# Mutating a minibinder against a Rhodospirillales cell wall hydrolase

The target is a cell wall hydrolase from Rhodospirillales, possibly a single domain of it.

Target sequence: MRCLALNVYFEARGEPLKGRYAVAAVTLNRVASPDFPNTICQVVLQGVEYGRDRCQFSWVCDGRSDHPSDVKAWRSARNVALNTLFRKPPDPTKGALCFHATRVRPAWSRVMVRVVRIGRHIYYRQPTTVAQDNHAPPS

Starting binder sequence: MKNRKFESAIMPLRDENGNPQLVIFLIIYILKGGKWFREVETIGKVPLKKKKDWDKAEKERKRLLKKYKKLLQ

Computed backbone of the complex, before any changes:
Amino acid sequence: MRCLALNVYFEARGEPLKGRYAVAAVTLNRVASPDFPNTICQVVLQGVEYGRDRCQFSWVCDGRSDHPSDVKAWRSARNVALNTLFRKPPDPTKGALCFHATRVRPAWSRVMVRVVRIGRHIYYRQPTTVAQDNHAPPS
Amino acid sequence: MKNRKFESAIMPLRDENGNPQLVIFLIIYILKGGKWFREVETIGKVPLKKKKDWDKAEKERKRLLKKYKKLLQ
């Protein structure tokens, strides 16, 4: 539970409530996927062993304190994590495995299927093998 | 002039046995009838056991991107 709550706190504490549930959902969707580690903590910590620029969630490896010092945001993140684990709310991302902030445009996002934007995050599902219409190359 | 453009990406995935690997993708943009279409192909895989394997995969990505640009343009 703590790993999930920390990931929600650091990735989504400035996001709307739906966005906090979206990060929790992506974390659990990865646990269920054969392409990712099969525990919550392993998913959250994925990439630490390969260097600071390879962490899947940058807060894990940014050299800053991993202590959730904003009490209100931490309480919200813990409640989102508990509710996600035990109440199984609808997945607002509909099975997304990845996301990035709207201000960046990583190349991997063009390999994946865009699902939804929630707050300042864009969420993506697994790649398909089908060619997609009307996709202009990045300038 | 050119009706094709190319981009590449690396994703950390797992192989059929659950072992970590870095998968190298080629992204091909094709201009047809005034519209761009995008195709994605797997062009390489690098087993992921150590930090240096990321460096190896980045070197391979650049090499493969250059190779396929020349081959497919």

All structures and outcomes here are computed predictions, and none has been confirmed by experiment.

## Round 1: Arg38Lys

Q: What happens when binder Arg38, in strand 3, becomes lysine?

A: Predicted affinity is about the same, and the starting design stays. Like arginine, lysine hydrogen-bonds to the backbone of target Arg110 and rests against His135. It loses the packing on Arg110 but adds a backbone hydrogen bond with target Gln132. Either long, positive side chain seems to serve here.

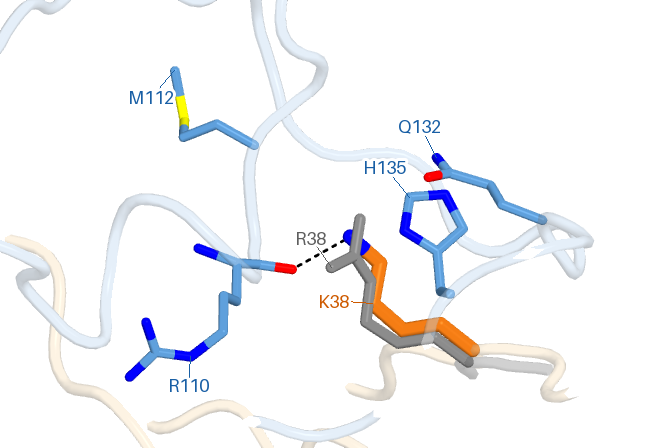
Arg38Lys near target Arg110, Gln132 and His135, with the old side chain gray, the new one orange and target residues blue. Each close-up shows one of several predicted models, with close polar atoms joined by dashes; the text follows the consensus of the predictions, so the two can differ.

## Round 2: Pro12Arg/Arg38Glu

Q: How does the binder fare with arginine at 12, in strand 1, and glutamate at 38?

A: Predicted affinity is far lower, and the pair is dropped. The model cannot place this variant reliably. Binder Pro12 only grazed target Gln56, whereas Arg38 donated a hydrogen bond to the backbone of target Arg110. Glutamate cannot donate that bond, a plausible cost, though the new Arg12 may also contribute.

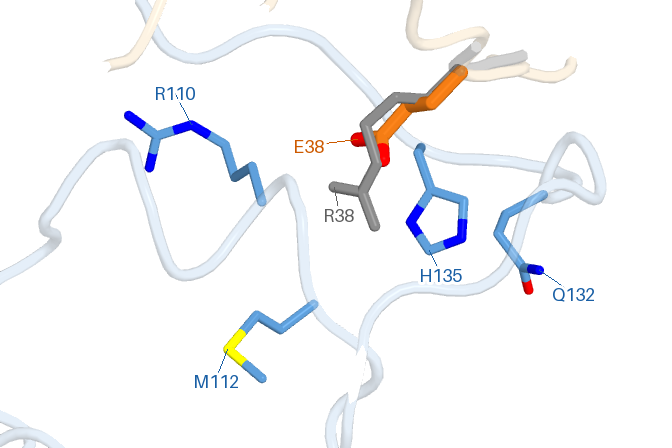
Arg38Glu overlaid on the earlier design's pose, near target Arg110, Gln132 and His135.

## Round 3: Met11Pro/Tyr29Lys

Q: What follows from proline at 11, in strand 1, and lysine at 29, in strand 2?

A: The pair gives far lower predicted affinity and is discarded. No dependable binding arrangement emerges. Binder Met11 lay against target Trp108, Val111 and Met112, and Tyr29 against target Ala136, Pro137 and Pro138. Proline tends to disrupt strands, and lysine lacks a flat ring to lay on prolines, so either could be responsible.

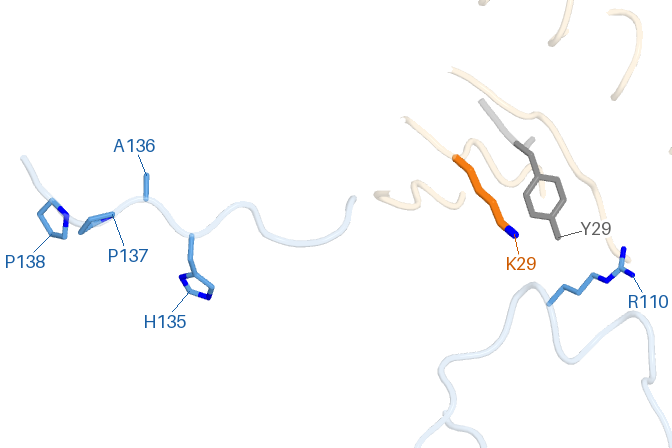
Tyr29Lys beside target His135, Ala136, Pro137 and Pro138.

## Round 4: Arg14Glu/Pro20Lys

Q: What if Arg14 in strand 1 becomes glutamate and Pro20 in strand 2 becomes lysine?

A: Predicted affinity is much lower, so neither is kept. The variant's position on the target is uncertain. Binder Arg14 lay along target Asp35, Phe36 and Pro37, while Pro20 just brushed target Tyr50. Glutamate may be repelled by Asp35, but its effect cannot be separated from the lysine's.

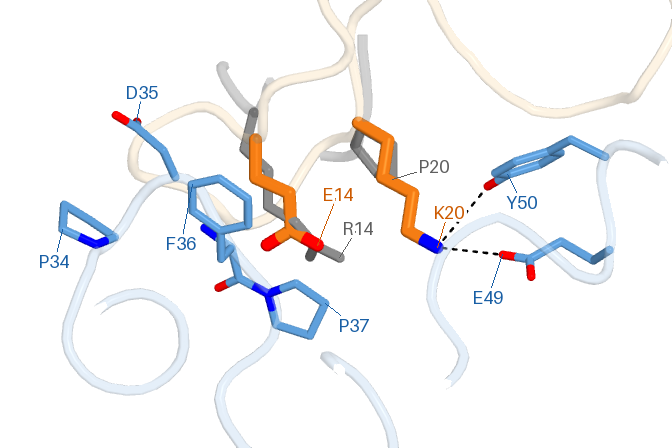
Arg14Glu/Pro20Lys near target Asp35, Phe36, Pro37 and Tyr50.

## Round 5: Pro12His/Lys51Arg

Q: What do histidine at 12 and arginine at 51, in helix 1, do together?

A: Predicted affinity is higher, making this the best design so far. Where proline hardly reached the target, His12 packs against target Gln46 and Tyr50 and hydrogen-bonds to Gln46 through its own backbone. Binder Lys51 touched target Tyr50 and Gly51. Arg51 stays on Tyr50, hydrogen-bonds to its backbone and forms a salt bridge with target Asp53.

Nearby, binder Leu13 reaches target Phe36, and binder Arg14 gains a backbone hydrogen bond with target Asp35. Either mutation, or both, may account for the gain.

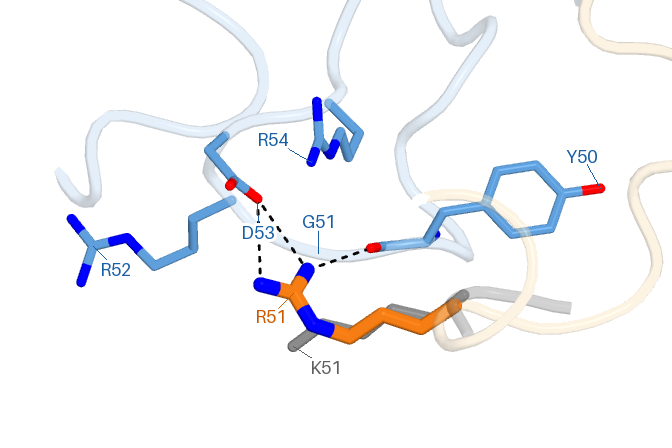
Lys51Arg beside target Tyr50, Gly51 and Asp53.

## Round 6: Ile27Glu/Tyr29Phe

Q: How does strand 2 take glutamate at 27 and phenylalanine at 29?

A: The result is far lower predicted affinity, and both are dropped. The model finds no convincing complex. Binder Ile27 covered target Arg110 and Val111, and a charge against that valine is probably costly. Phenylalanine keeps the ring that lay on target Ala136 to Pro138, but the missing hydroxyl could matter too.

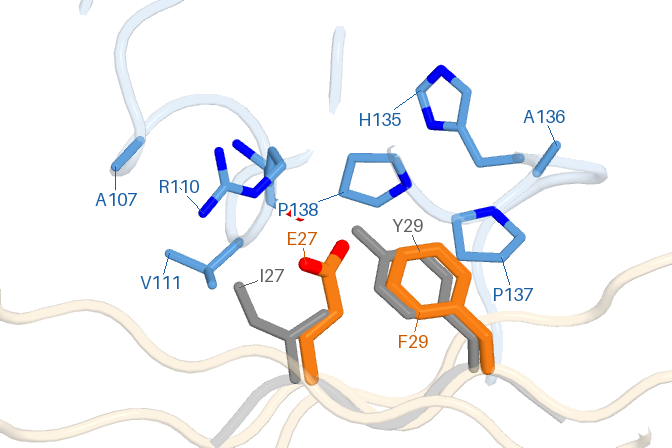
Ile27Glu/Tyr29Phe near target Arg110, Val111 and Ala136 to Pro138.

## Round 7: Leu48Val/Arg51Pro

Q: What comes of valine at loop position 48 and proline at 51?

A: Predicted affinity is lower, and the round 5 design stays. Val48 touches target Tyr50 as leucine did, adding a hydrogen bond from its own backbone. Pro51 also touches Tyr50 but loses arginine's hydrogen bond and its salt bridge to target Asp53. A new salt bridge from binder Asp55 to target Arg54 apparently does not make up for the changes.

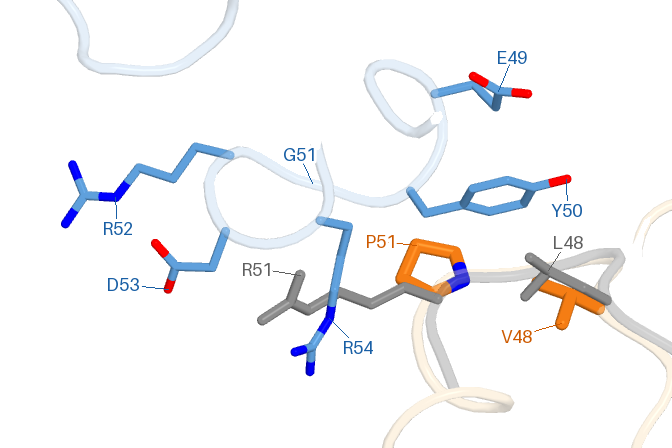
Leu48Val/Arg51Pro near target Tyr50, Asp53 and Arg54.

## Round 8: Phe25Arg/Tyr29Phe

Q: What happens with arginine at 25 and phenylalanine at 29, both in strand 2?

A: Predicted affinity is far lower, and the pair is set aside. Arg25 still touches target Val111, as the ring did, and hydrogen-bonds to target Gln126. Phe29 keeps target Pro137 but loses Ala136 and Pro138.

Elsewhere, binder Met11 leaves target Met112 and binder Arg38 lets go of target Arg110. New contacts, including binder Ala9 on target Val111, suggest a shifted fit. Tyr29Phe is never tested alone, so its share is unknown.

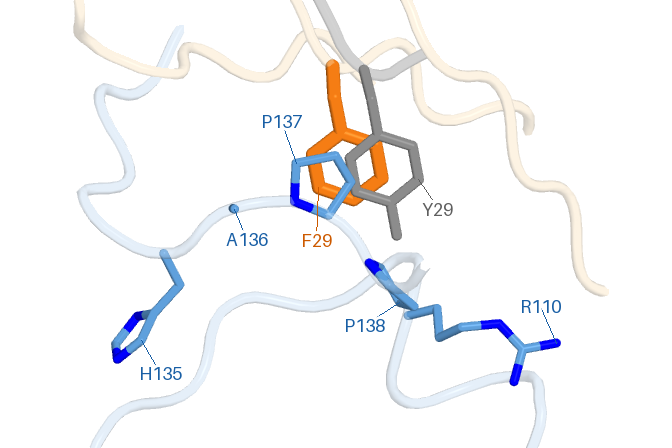
Tyr29Phe beside target Ala136, Pro137 and Pro138.

## Round 9: Ala9Gly

Q: What is the effect of removing the methyl group of Ala9, in strand 1?

A: This mutation alone gives far lower predicted affinity and is not kept. The binder no longer has a well-defined placement. Its Ala9 sat against Ala107 in a target helix. Glycine probably leaves a gap there, and its flexibility may also loosen the strand.

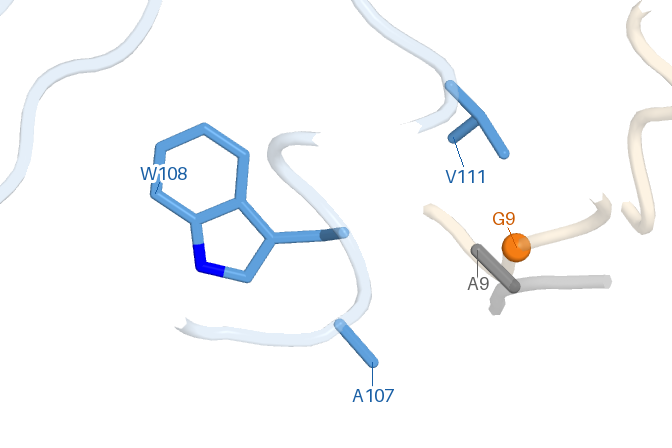
Ala9Gly facing target Ala107, Trp108 and Val111.

## Round 10: Arg14Asn

Q: How does asparagine compare with arginine at binder position 14?

A: With asparagine, predicted affinity is higher, and this becomes the best design so far. Asn14 keeps the backbone hydrogen bond with target Asp35 and the packing on Asp35 and Phe36. It no longer reaches target Pro37, and binder His12 loses its bond to target Gln46. These contacts do not explain the gain, though a compact, neutral side chain may suit this loop.

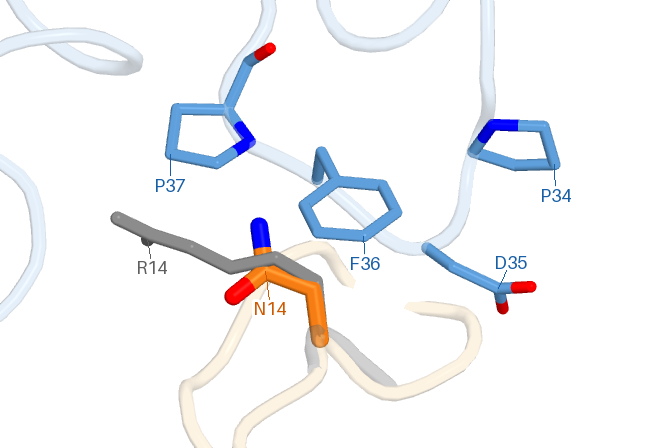
Arg14Asn beside target Asp35, Phe36 and Pro37.

## Round 11: Pro20Ile/Leu48Ser

Q: What if the binder takes isoleucine at 20 and serine at 48?

A: Predicted affinity is far lower, so the round 10 design stays. No trustworthy docking arrangement is found. Binder Pro20 only skimmed target Tyr50, while Leu48 packed against it. Small, polar serine would cover that ring poorly, but isoleucine may also be a poor fit.

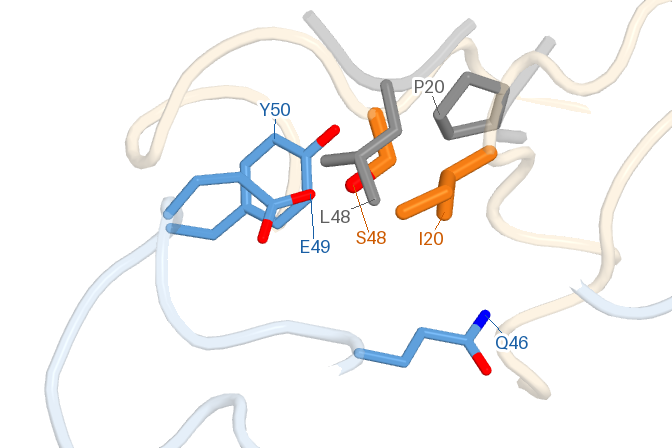
Pro20Ile/Leu48Ser near target Gln46, Glu49 and Tyr50.

## Round 12: Glu39Gln

Q: What happens when Glu39, in strand 3, becomes neutral glutamine?

A: Predicted affinity is essentially unchanged, and the mutation is not adopted. Glutamate made only glancing contact with target Ala131, and glutamine makes no lasting contact. The negative charge seems to matter little at this edge of the interface.

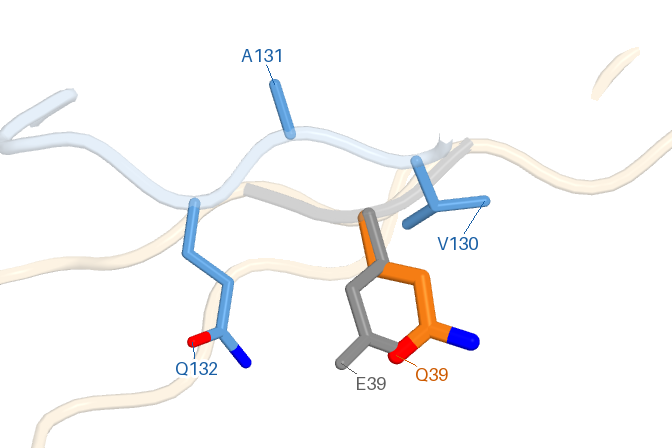
Glu39Gln near target Val130, Ala131 and Gln132.

## Round 13: Pro20Phe/Glu39Lys

Q: What do phenylalanine at 20 and lysine at 39 bring?

A: The pair has higher predicted affinity and is carried forward as the best design so far. Where proline scarcely met target Tyr50, Phe20 packs against target Pro37, Gln46 and Tyr50. Lys39 settles on target Ala131, and binder His12 regains its bond to Gln46. Binder Leu13 loses contact with target Asp35, and binder Trp36 loses its packing on target His135.

The ring plausibly fills open space between target loops, though the lysine's contribution cannot be separated out.

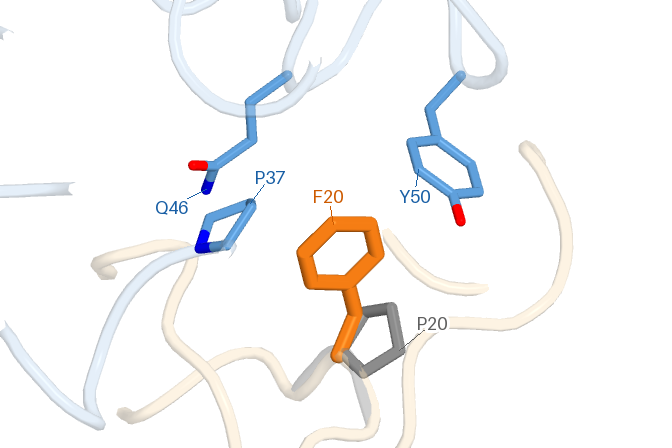
Pro20Phe among target Pro37, Gln46 and Tyr50.

## Round 14: Phe37Tyr/Leu48Glu

Q: How does the binder respond to tyrosine at 37, in strand 3, and glutamate at 48?

A: Predicted affinity is much lower, and both are discarded. The modelled complex is too uncertain to show new contacts. Binder Phe37 rested on target Gln132 and Asp133, and Leu48 on target Tyr50. Glutamate replaces a nonpolar contact with a charge near target Glu49, a possible penalty, though tyrosine's added hydroxyl could also interfere.

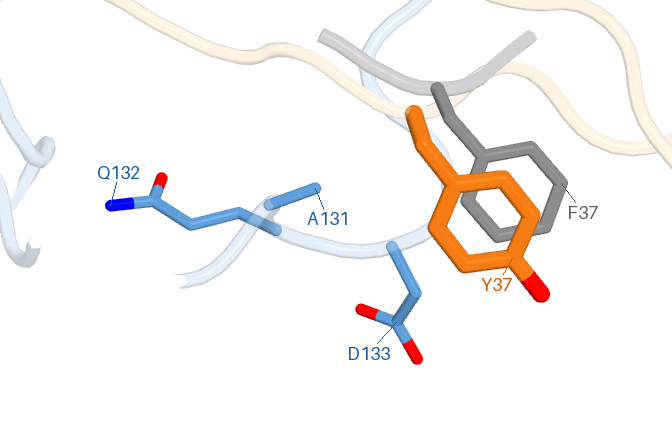
Phe37Tyr beside target Ala131, Gln132 and Asp133.

## Round 15: Phe20Val/Phe25Ile

Q: What if two rings in strand 2 give way to valine at 20 and isoleucine at 25?

A: Far lower predicted affinity follows, and both phenylalanines stay. The model cannot settle on a placement. Binder Phe20 spanned target Pro37, Gln46 and Tyr50, and Phe25 lay on target Val111. The replacements are nonpolar but smaller and branched near the backbone, so shape and reach probably matter at one or both sites.

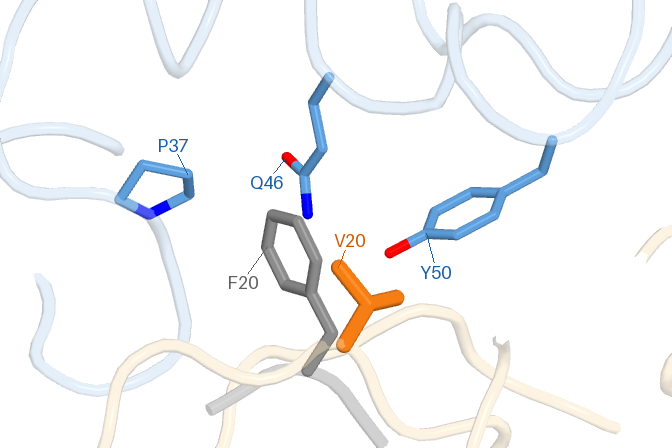
Phe20Val near target Pro37, Gln46 and Tyr50.

## Round 16: His12Gln/Arg51Lys

Q: What results from glutamine at 12 and lysine at 51?

A: Predicted affinity is far lower, and the pair is not kept. Gln12 still packs on target Gln46 and Tyr50, but the backbone hydrogen bond to Gln46 disappears. Lys51 retains Tyr50 but lacks the bond that arginine makes, in the best design so far, to the backbone of target Glu49. With the packing partners unchanged, the lost hydrogen bonds are a reasonable explanation.

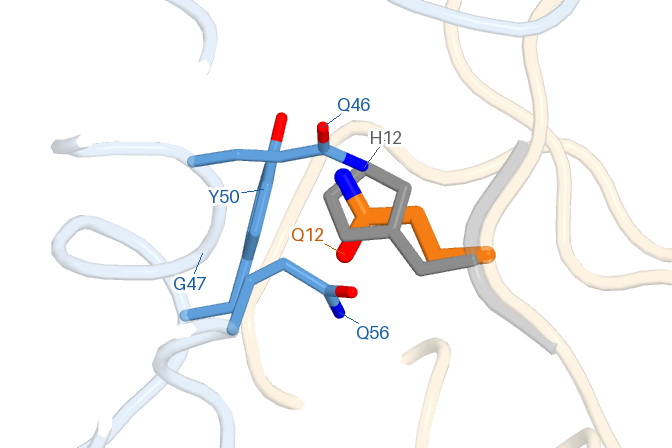
His12Gln beside target Gln46, Gly47 and Tyr50.

## The overall best design

The round 13 design is the best overall, carrying Pro12His/Arg14Asn/Pro20Phe/Glu39Lys/Lys51Arg. Its predicted affinity is far higher than the starting design's, and its interface is modelled with confidence.

Final binder sequence: MKNRKFESAIMHLNDENGNFQLVIFLIIYILKGGKWFRKVETIGKVPLKKRKDWDKAEKERKRLLKKYKKLLQ

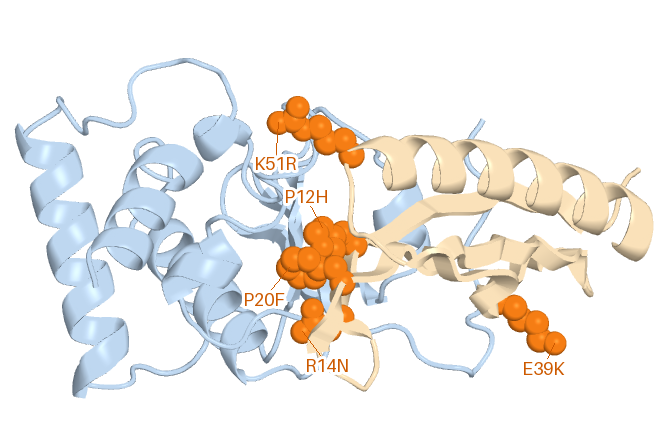
The whole final complex, with the target pale blue, the binder pale orange and side chains that differ from the start as orange spheres.

## What this target wants from a binder

Against target Ala107, Trp108, Arg110 and Val111, the predictions favor nonpolar cover from binder Ala9, Met11, Phe25, Ile27 and Val40, with a salt bridge from binder Glu7 to Arg110. Binder position 38 takes arginine or lysine, either of which bonds to that residue's backbone. Along the target's tail, from Gln132 to Pro138, the favored design keeps the aromatic binder residues Tyr29, Trp36 and Phe37. Binder position 39 appears tolerant.

Around target Gln46 and Tyr50, the predictions favor binder His12 and Arg51 for packing and hydrogen bonds, a large ring at 20 and leucine at 48. Beside target Asp35 and Phe36, they prefer asparagine to arginine at binder position 14.

The clearest mutation to avoid is glycine at binder position 9. The predictions also disfavor variants with glutamate at 14, 27, 38 or 48, proline at 11 or 51, or no ring at 20, 25 or 29. Those mutations all come in pairs, so their individual costs remain uncertain.